Client: The target is a BON domain-containing protein from Methylobacter sp.

Target sequence: QKIDQVKDQAEKEIEAAKESVTDKTQTAGEYVDDSVITTQVKAAILNDPLLNASHIEVTTVKGVVTLSGTADSEQSISRAVEVVGSQKHVKAVENNLVVNVLPDKI

Starting nanobody, numbered sequentially: EVKLVESGGGLVQPGGSLRLSCAASGSTGIPIDMGWYRQTPGKQRDLVADITIGRDTNYGDSVKGRFTISRDNTKNTVYLQMNSLKPEDTAVYYCYGKYLGEPPYWGQGTQVTVSS

Modelled complex:
């Protein structure tokens, strides 16, 4: 009983906070086709000196960009997510990258 | 669909430290903004900290210098390192995640209690 009341009060306060957590990127009225987002993202990857040698595949669906393939390191994966997620109109980033671990001799 | 799960809360003495974690899961990927708000019953909720996918950070005035927010974009997780805790830091801490063009998603909260 008391837990339900605390949750209800917290949810009301959180709803007020939703209005203060403003969208830090432009969201109003501007629709951009997924193919434009993909092109923009691919260009950003090609221009990044830490990423341009990686084998990163890009797919965009309704503004969600999925990255797959291989990267040289965990740091490169983190960089790819940062670069891609910072592009205009990107709604979210799905990270499916793996570190390219080539076995010695294999 | 998007789930935010907080962990790391608990009881700690004044001057102590806690580390909160919040993992985001679901079909929509890594949020472009993640962060923490806190709520004491009967009081207005406070921004604690937030961080963009590009790692730009923002802190509430009452926690600057004591709390550090970070995120691991390879694990879709945000962390809050809370040092030099005070009794006034006692609250339910809520994680949030923001996707472009959507309202923020909120976790269910984790209790932090700072008491001797």
């Amino acid at each position: 009983q008391k837990i339900d009341q605390v949750k209800d009060q917290a949810e009301k306060e959180i709803e007020a906070a939703k209005e203060s957590v403003t969208d830090k990127t432009q969201t109003a009225g501007e629709y951009v086709d997924d193919s434009v987002i993909t092109t923009q993202v691919k260009a950003a990857i090609l221009n990044d000196p830490l990423l341009n040698a990686s084998h990163i595949e890009v797919t965009t669906v309704k503004g969600v960009v999925t990255l797959s393939g291989t990267a040289d390191s965990e740091q490169s994966i983190s960089r790819a997510v940062e670069v891609v997620g910072s592009q205009k109109h990107v709604k979210a980033v799905e990270n499916n990258l793996v570190v390219n671990v080539l076995p010695d001799k294999i | 669909e998007v789930k935010l799960v907080e962990s790391g809360g608990g009881l700690v003495q004044p001057g102590g430290s806690l580390r909160l974690s919040c993992a985001a899961s679901g079909s929509t990927g890594i949020p472009i903004d993640m962060g923490w708000y806190r709520q004491t019953p009967g009081k207005q909720r406070d921004l604690v900290a937030d961080i963009t996918i590009g790692r730009d950070t923002n802190y509430g005035d009452s926690v600057k210098g004591r709390f550090t927010i970070s995120r691991d974009n390879t694990k879709n997780t945000v962390y809050l390192q809370m040092n030099s805790l005070k009794p006034e830091d006692t609250a339910v801490y809520y994680c949030y995640g923001k996707y472009l063009g959507e309202p923020p998603y909120w976790g269910q909260g984790t209790q932090v209690t700072v008491s001797s």

Consultant: All structures and outcomes here are computed rather than measured, with each effect resting on how a model rates the predicted interface.

Client: What does G54N do in the first trial?

Consultant: The binder's Gly54, in CDR2, just grazes target Ser86. With asparagine, the design is less likely to bind, by the model, so the start remains the baseline. No reliable complex emerges, perhaps because a side chain has little room here.

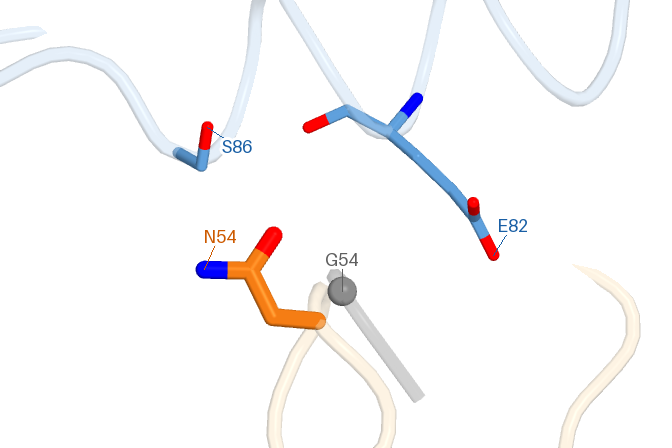
G54N near target Glu82 and Ser86, with the old residue in gray, the new in orange and the target's residues in blue. Each close-up shows one of several predicted models, with close polar atoms joined by dashes; the text counts only contacts that most of the models share.

Client: And G29L, in CDR1?

Consultant: Gly29 brushes the target strand at Ala92, Val93 and Glu94. Predicted affinity increases, and this becomes the baseline. Leucine rests against target Glu94, probably covering the nonpolar stem of that side chain, as glycine cannot.

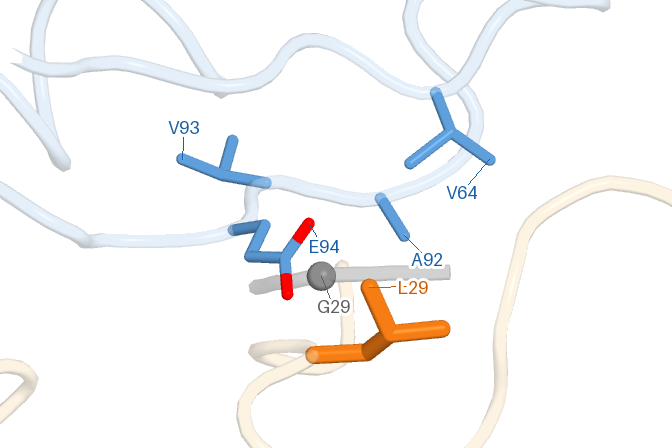
G29L beside target Val64, Ala92, Val93 and Glu94.

Client: What about T57A?

Consultant: Thr57, in CDR2, has no lasting contact with the target. The variant scores about level with the baseline and is not kept. Alanine makes no contact either, which fits a position outside the interface.

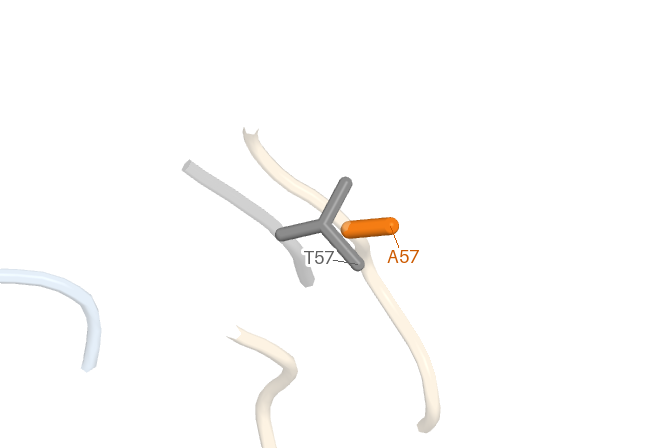
T57A, with no target residue close enough to draw.

Client: How does I53Y/P103L fare?

Consultant: Ile53, in CDR2, sits against target Val81, Gly85 and Val93, while Pro103, in CDR3, skims target Glu11 and Glu15. The pair scores far below the baseline and is dropped. The model cannot place the binder with confidence. Tyrosine may be too large for that hydrophobic patch, but losing the proline could also matter.

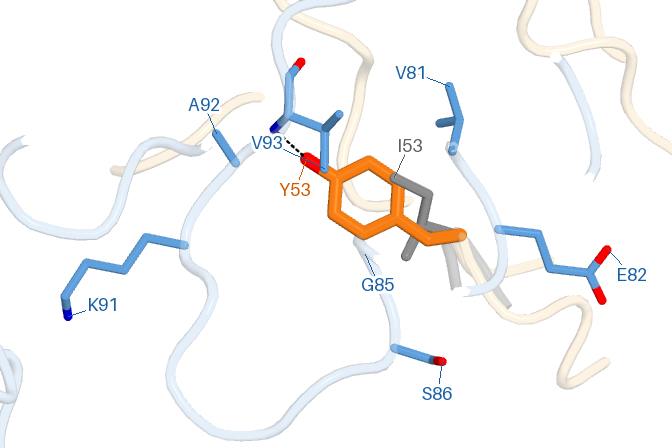
I53Y among target residues including Val81, Gly85 and Val93.

Client: What happens with G54H?

Consultant: Gly54 lies at the edge of target Glu82 and Ser86. Predicted affinity decreases sharply, so glycine stays. As with asparagine, there is no dependable pose, again suggesting tight space beside the target helix.

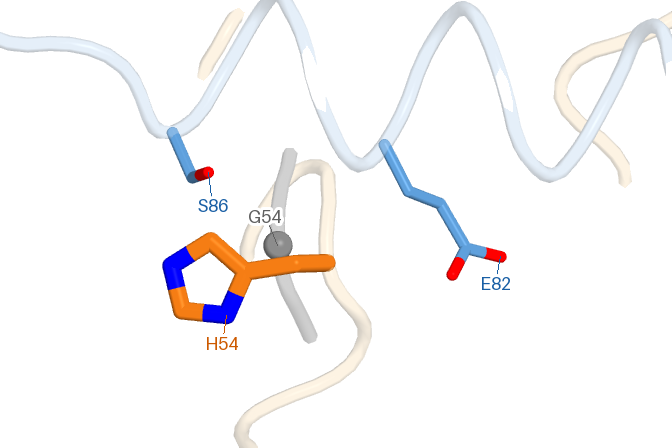
G54H next to target Glu82 and Ser86.

Client: And L29Y/D33F, both in CDR1?

Consultant: Leu29 leans on target Glu94, and Asp33 forms a salt bridge with target Lys18. This design is much less likely to bind, by the model, and is discarded. Its placement is uncertain. Phenylalanine cannot form the salt bridge and tyrosine adds bulk, but their effects cannot be separated.

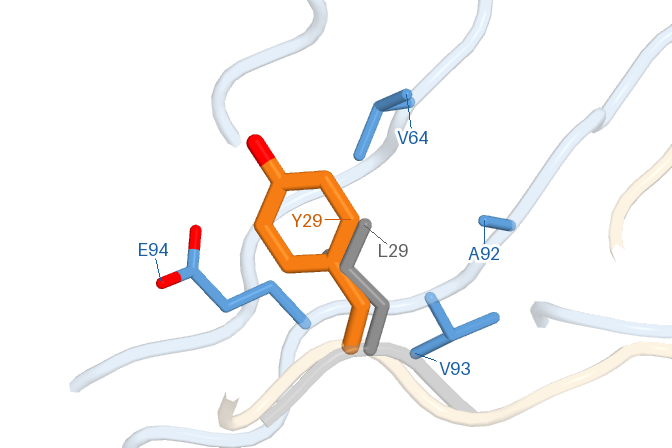
L29Y beside target Val64, Ala92, Val93 and Glu94.

Client: What does L100F do in CDR3?

Consultant: Leu100 touches target Ala28, His89 and Lys91, and its backbone hydrogen-bonds to that of Lys91. The variant scores below the baseline, which stands. The binder repositions, phenylalanine keeps only the packing against Lys91, and binder Ile32 loses target Val90. A rigid ring may fit this loop poorly.

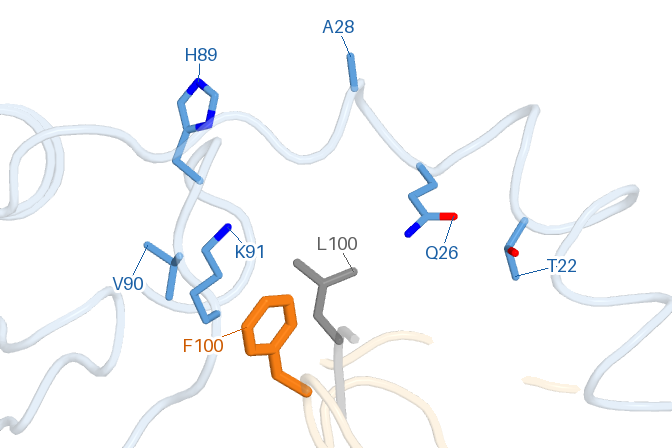
L100F with target residues including Ala28, His89, Val90 and Lys91.

Client: What about T28S/L100R?

Consultant: Thr28, in CDR1, touches and hydrogen-bonds to target Glu94, and Leu100 has the contacts just described. Together the substitutions make the design more likely to bind, by the model, and both enter the baseline. Ser28 retains the hydrogen bond. Arg100 lies along target His89, Val90 and Lys91, preserves the backbone pairing and adds a hydrogen bond to the Val90 backbone. Binder Ile32 trades target Ala92 for Gly85. Arginine's reach and polar tip may help, though neither substitution is tested alone.

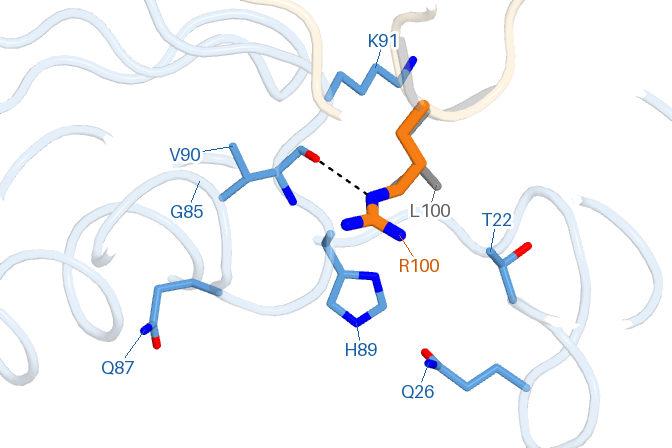
L100R with target residues including His89, Val90 and Lys91.

Client: How does I30W/G54N turn out?

Consultant: Ile30, in CDR1, nestles against target Val81 and Val93 and pairs with the Val93 backbone, while Gly54 grazes target Glu82 and Ser86. Predicted affinity decreases steeply, and neither is kept. No convincing complex forms. Tryptophan may crowd the valines, but G54N is already unfavorable alone in the starting design.

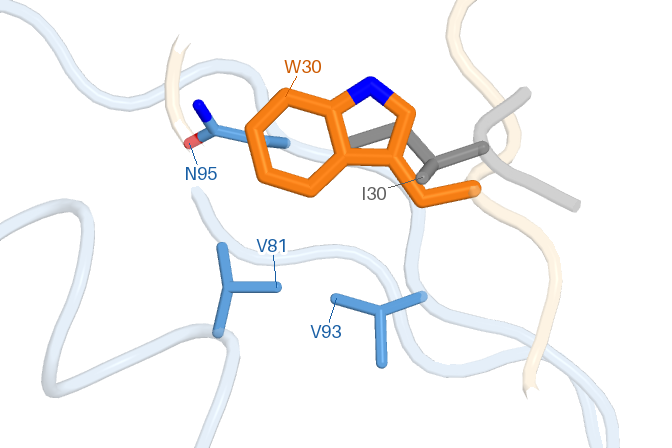
I30W near target Val81, Val93 and Asn95.

Client: And S28Q/I53W?

Consultant: Ser28 hydrogen-bonds to target Glu94, and Ile53 covers target Val81, Gly85 and Val93. The result scores far below the baseline and is set aside. The pose is unresolved. Another large ring at 53 suggests crowding, although glutamine could also disturb the bond to Glu94.

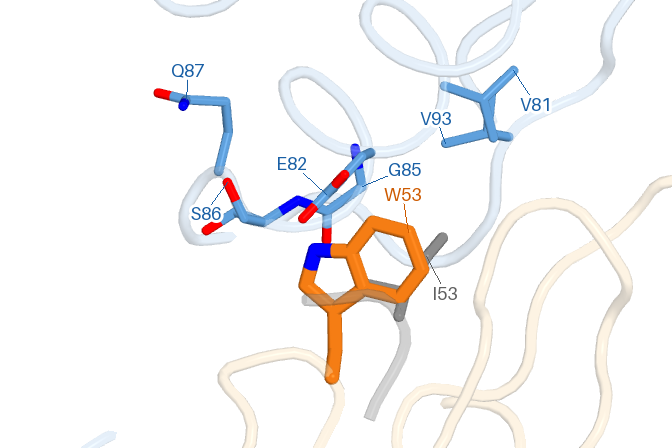
I53W among target residues including Val81, Gly85 and Val93.

Client: What does R55G do?

Consultant: Arg55, in CDR2, hydrogen-bonds to target Ser78 and forms a salt bridge with target Glu82. Predicted affinity is essentially unchanged, and the baseline keeps arginine. Glycine gives up both interactions, so they seem to contribute little, perhaps because water competes well for these polar groups.

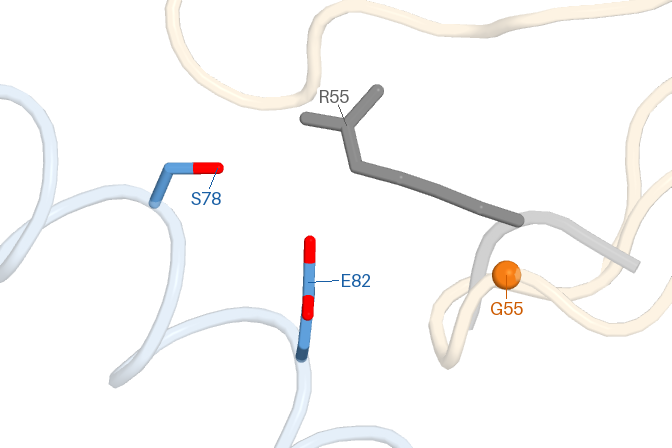
R55G beside target Ser78 and Glu82.

Client: What about G54E?

Consultant: Gly54 still has only glancing contact with target Glu82 and Ser86. With glutamate, the design is far less likely to bind, by the model, and is not adopted. The new side chain meets Ser86, while binder Ile32 loses target Val90. Repulsion from Glu82 may contribute, but limited room or a need for glycine's flexibility better explains all three replacements.

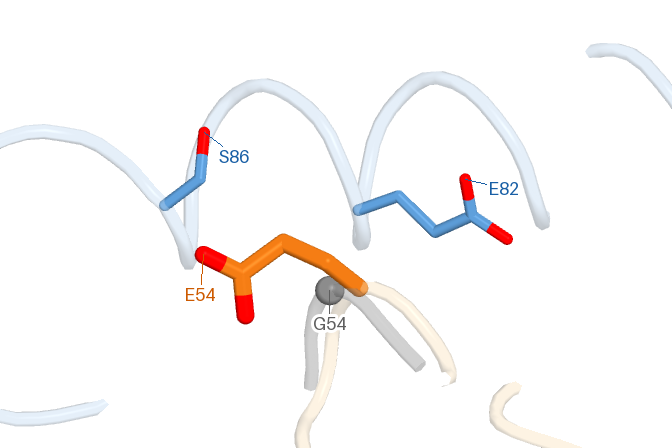
G54E next to target Glu82 and Ser86.

Client: And K98R, in CDR3?

Consultant: Lys98 makes no consistent contact with the target. The substitution scores above the baseline and is carried forward. Arginine lies against target Lys18, despite their like charges. Binder Asp33 regains its salt bridge to Lys18, and framework Arg45 reaches target Val6. The gain may come from a better seat along this helix, with Asp33 offsetting the repulsion.

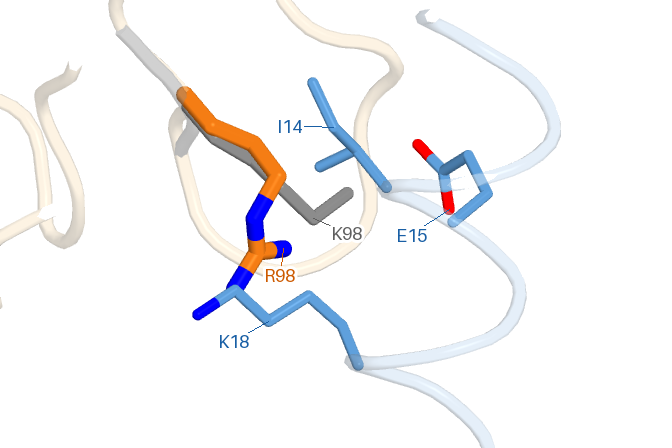
K98R near target Ile14, Glu15 and Lys18.

Client: How does P104T fare?

Consultant: Pro104, in CDR3, rests on target Glu11. Predicted affinity decreases greatly, so proline stays. Threonine still touches Glu11 and adds a backbone hydrogen bond to it, and binder Ser28 pairs with the backbone of target Asn95. However, binder Ile30, Arg45 and Arg100 lose their packing with target Val93, Val6 and His89, respectively. Those losses may outweigh the new bonds.

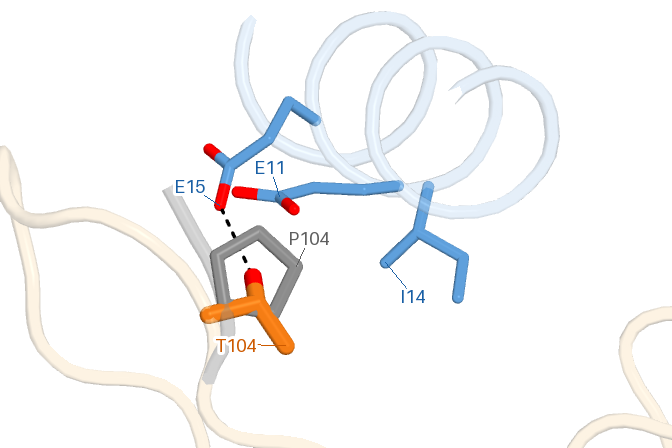
P104T beside target Glu11, Ile14 and Glu15.

Client: And P104R?

Consultant: This replaces the same proline against target Glu11. The design is about as likely to bind as the baseline, by the model, and is not kept. The binder settles differently, with Arg104 making no stable contact. Binder Asp33 loses its salt bridge to target Lys18, and binder Gln39 and Arg45 leave target Val6. Proline is apparently not essential, but the contacts do not explain why arginine is tolerated and threonine is not.

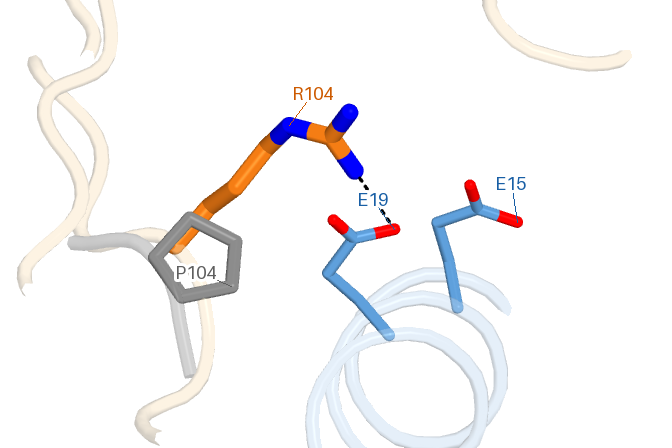
P104R near target Glu15 and Glu19, with the old binder overlaid on the new pose.

Client: What happens with R100Y?

Consultant: Arg100 runs along target His89, Val90 and Lys91, hydrogen-bonding to the backbones of the latter two. Tyrosine scores far below it and is dropped. Only the Lys91 packing and backbone bond survive. Elsewhere, binder Ser28 gains packing with target Glu94, and binder Arg45 loses target Val6. Like phenylalanine, tyrosine misses His89, suggesting that flexible side chains follow this loop better.

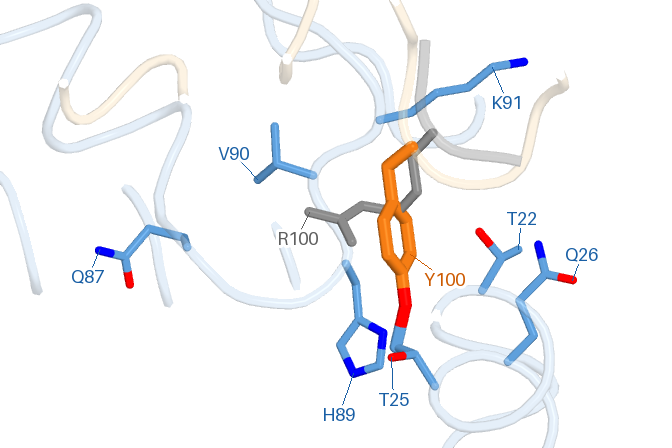
R100Y with target residues including His89, Val90 and Lys91.

Client: What about I30F/R98E?

Consultant: Ile30 contacts target Val81 and Val93 and pairs with the Val93 backbone, while Arg98 lies against target Lys18. Predicted affinity decreases markedly, leaving the baseline in place. The model finds no trustworthy arrangement. Glutamate might attract Lys18, but it also brings negative charge near target Glu15, and phenylalanine may crowd the valines. Either could be responsible.

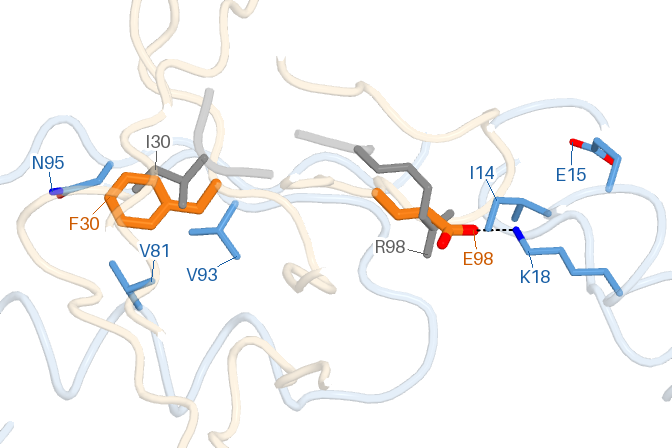
I30F/R98E with target Ile14, Glu15, Lys18, Val81, Val93 and Asn95.

Client: And Y99L?

Consultant: Tyr99, in CDR3, lies over target Lys91 and Ala92. Leucine scores about the same and is not taken forward. It keeps only the Lys91 contact, and binder Arg98 is no longer close to the charge of target Lys18. The ring appears dispensable, though eased repulsion could mask a small loss.

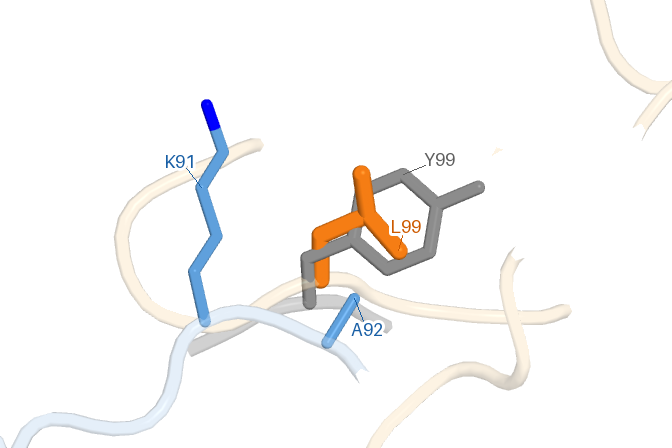
Y99L beside target Lys91 and Ala92.

Client: What does I53H do?

Consultant: Ile53 covers the patch of target Val81, Gly85 and Val93. With histidine, the design is much less likely to bind, by the model, so isoleucine stays. No credible pose remains. This substitution acts alone, and it suggests that the patch suits a compact hydrophobic side chain better than a ring, consistent with the paired tyrosine and tryptophan trials.

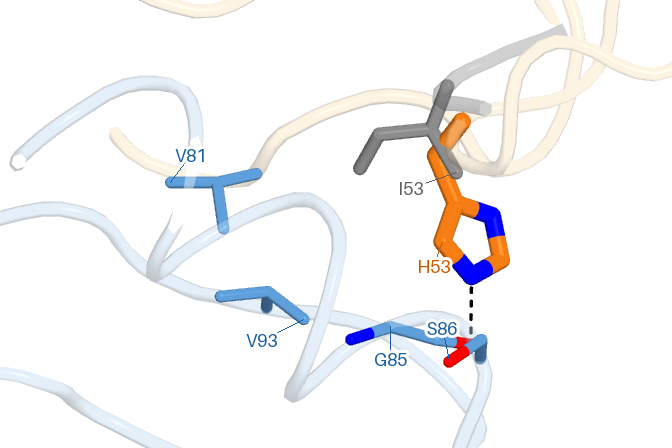
I53H among target Val81, Gly85, Ser86 and Val93.

Client: Which design is best overall?

Consultant: The one carrying T28S/G29L/K98R/L100R. It scores far above the start, and its predicted interface is moderately confident.

Final sequence: EVKLVESGGGLVQPGGSLRLSCAASGSSLIPIDMGWYRQTPGKQRDLVADITIGRDTNYGDSVKGRFTISRDNTKNTVYLQMNSLKPEDTAVYYCYGRYRGEPPYWGQGTQVTVSS

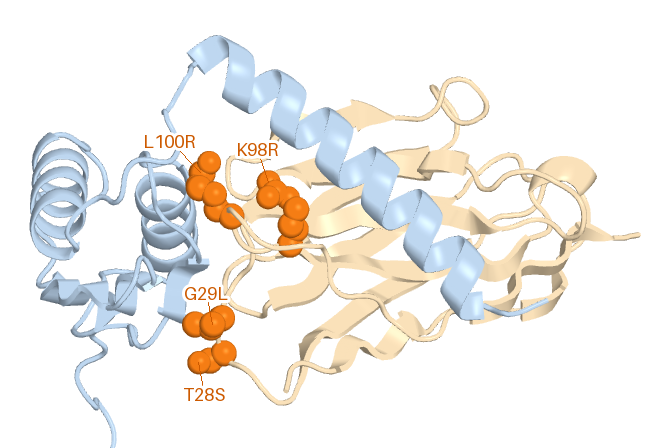
The whole final complex, with the target in pale blue, the binder in pale orange and side chains that differ from the start as orange spheres.

Client: So what does this target want from a binder?

Consultant: The predictions favor compact hydrophobic side chains on the target's Val81, Gly85 and Val93 patch, supplied by binder Ile53 and Ile30, though Ile30 is only changed in pairs. They also favor backbone pairing from binder positions 30 and 100 to target Val93 and Lys91. Leucine at 29 and a small hydrogen-bonding residue at 28 suit target Glu94, while a flexible side chain such as Arg100 suits the loop from target His89 to Lys91.

On the target's first helix, the model favors binder Arg98 alongside Asp33 at target Lys18. Framework Tyr37, Arg45 and Trp106 cover more of that helix, but their importance is untested. Binder positions 55, 57 and 99 tolerate the replacements tried.

The predictions argue for keeping glycine at 54 and avoiding rings at 53 and 100, threonine at 104 and, less certainly, large aromatics at 30.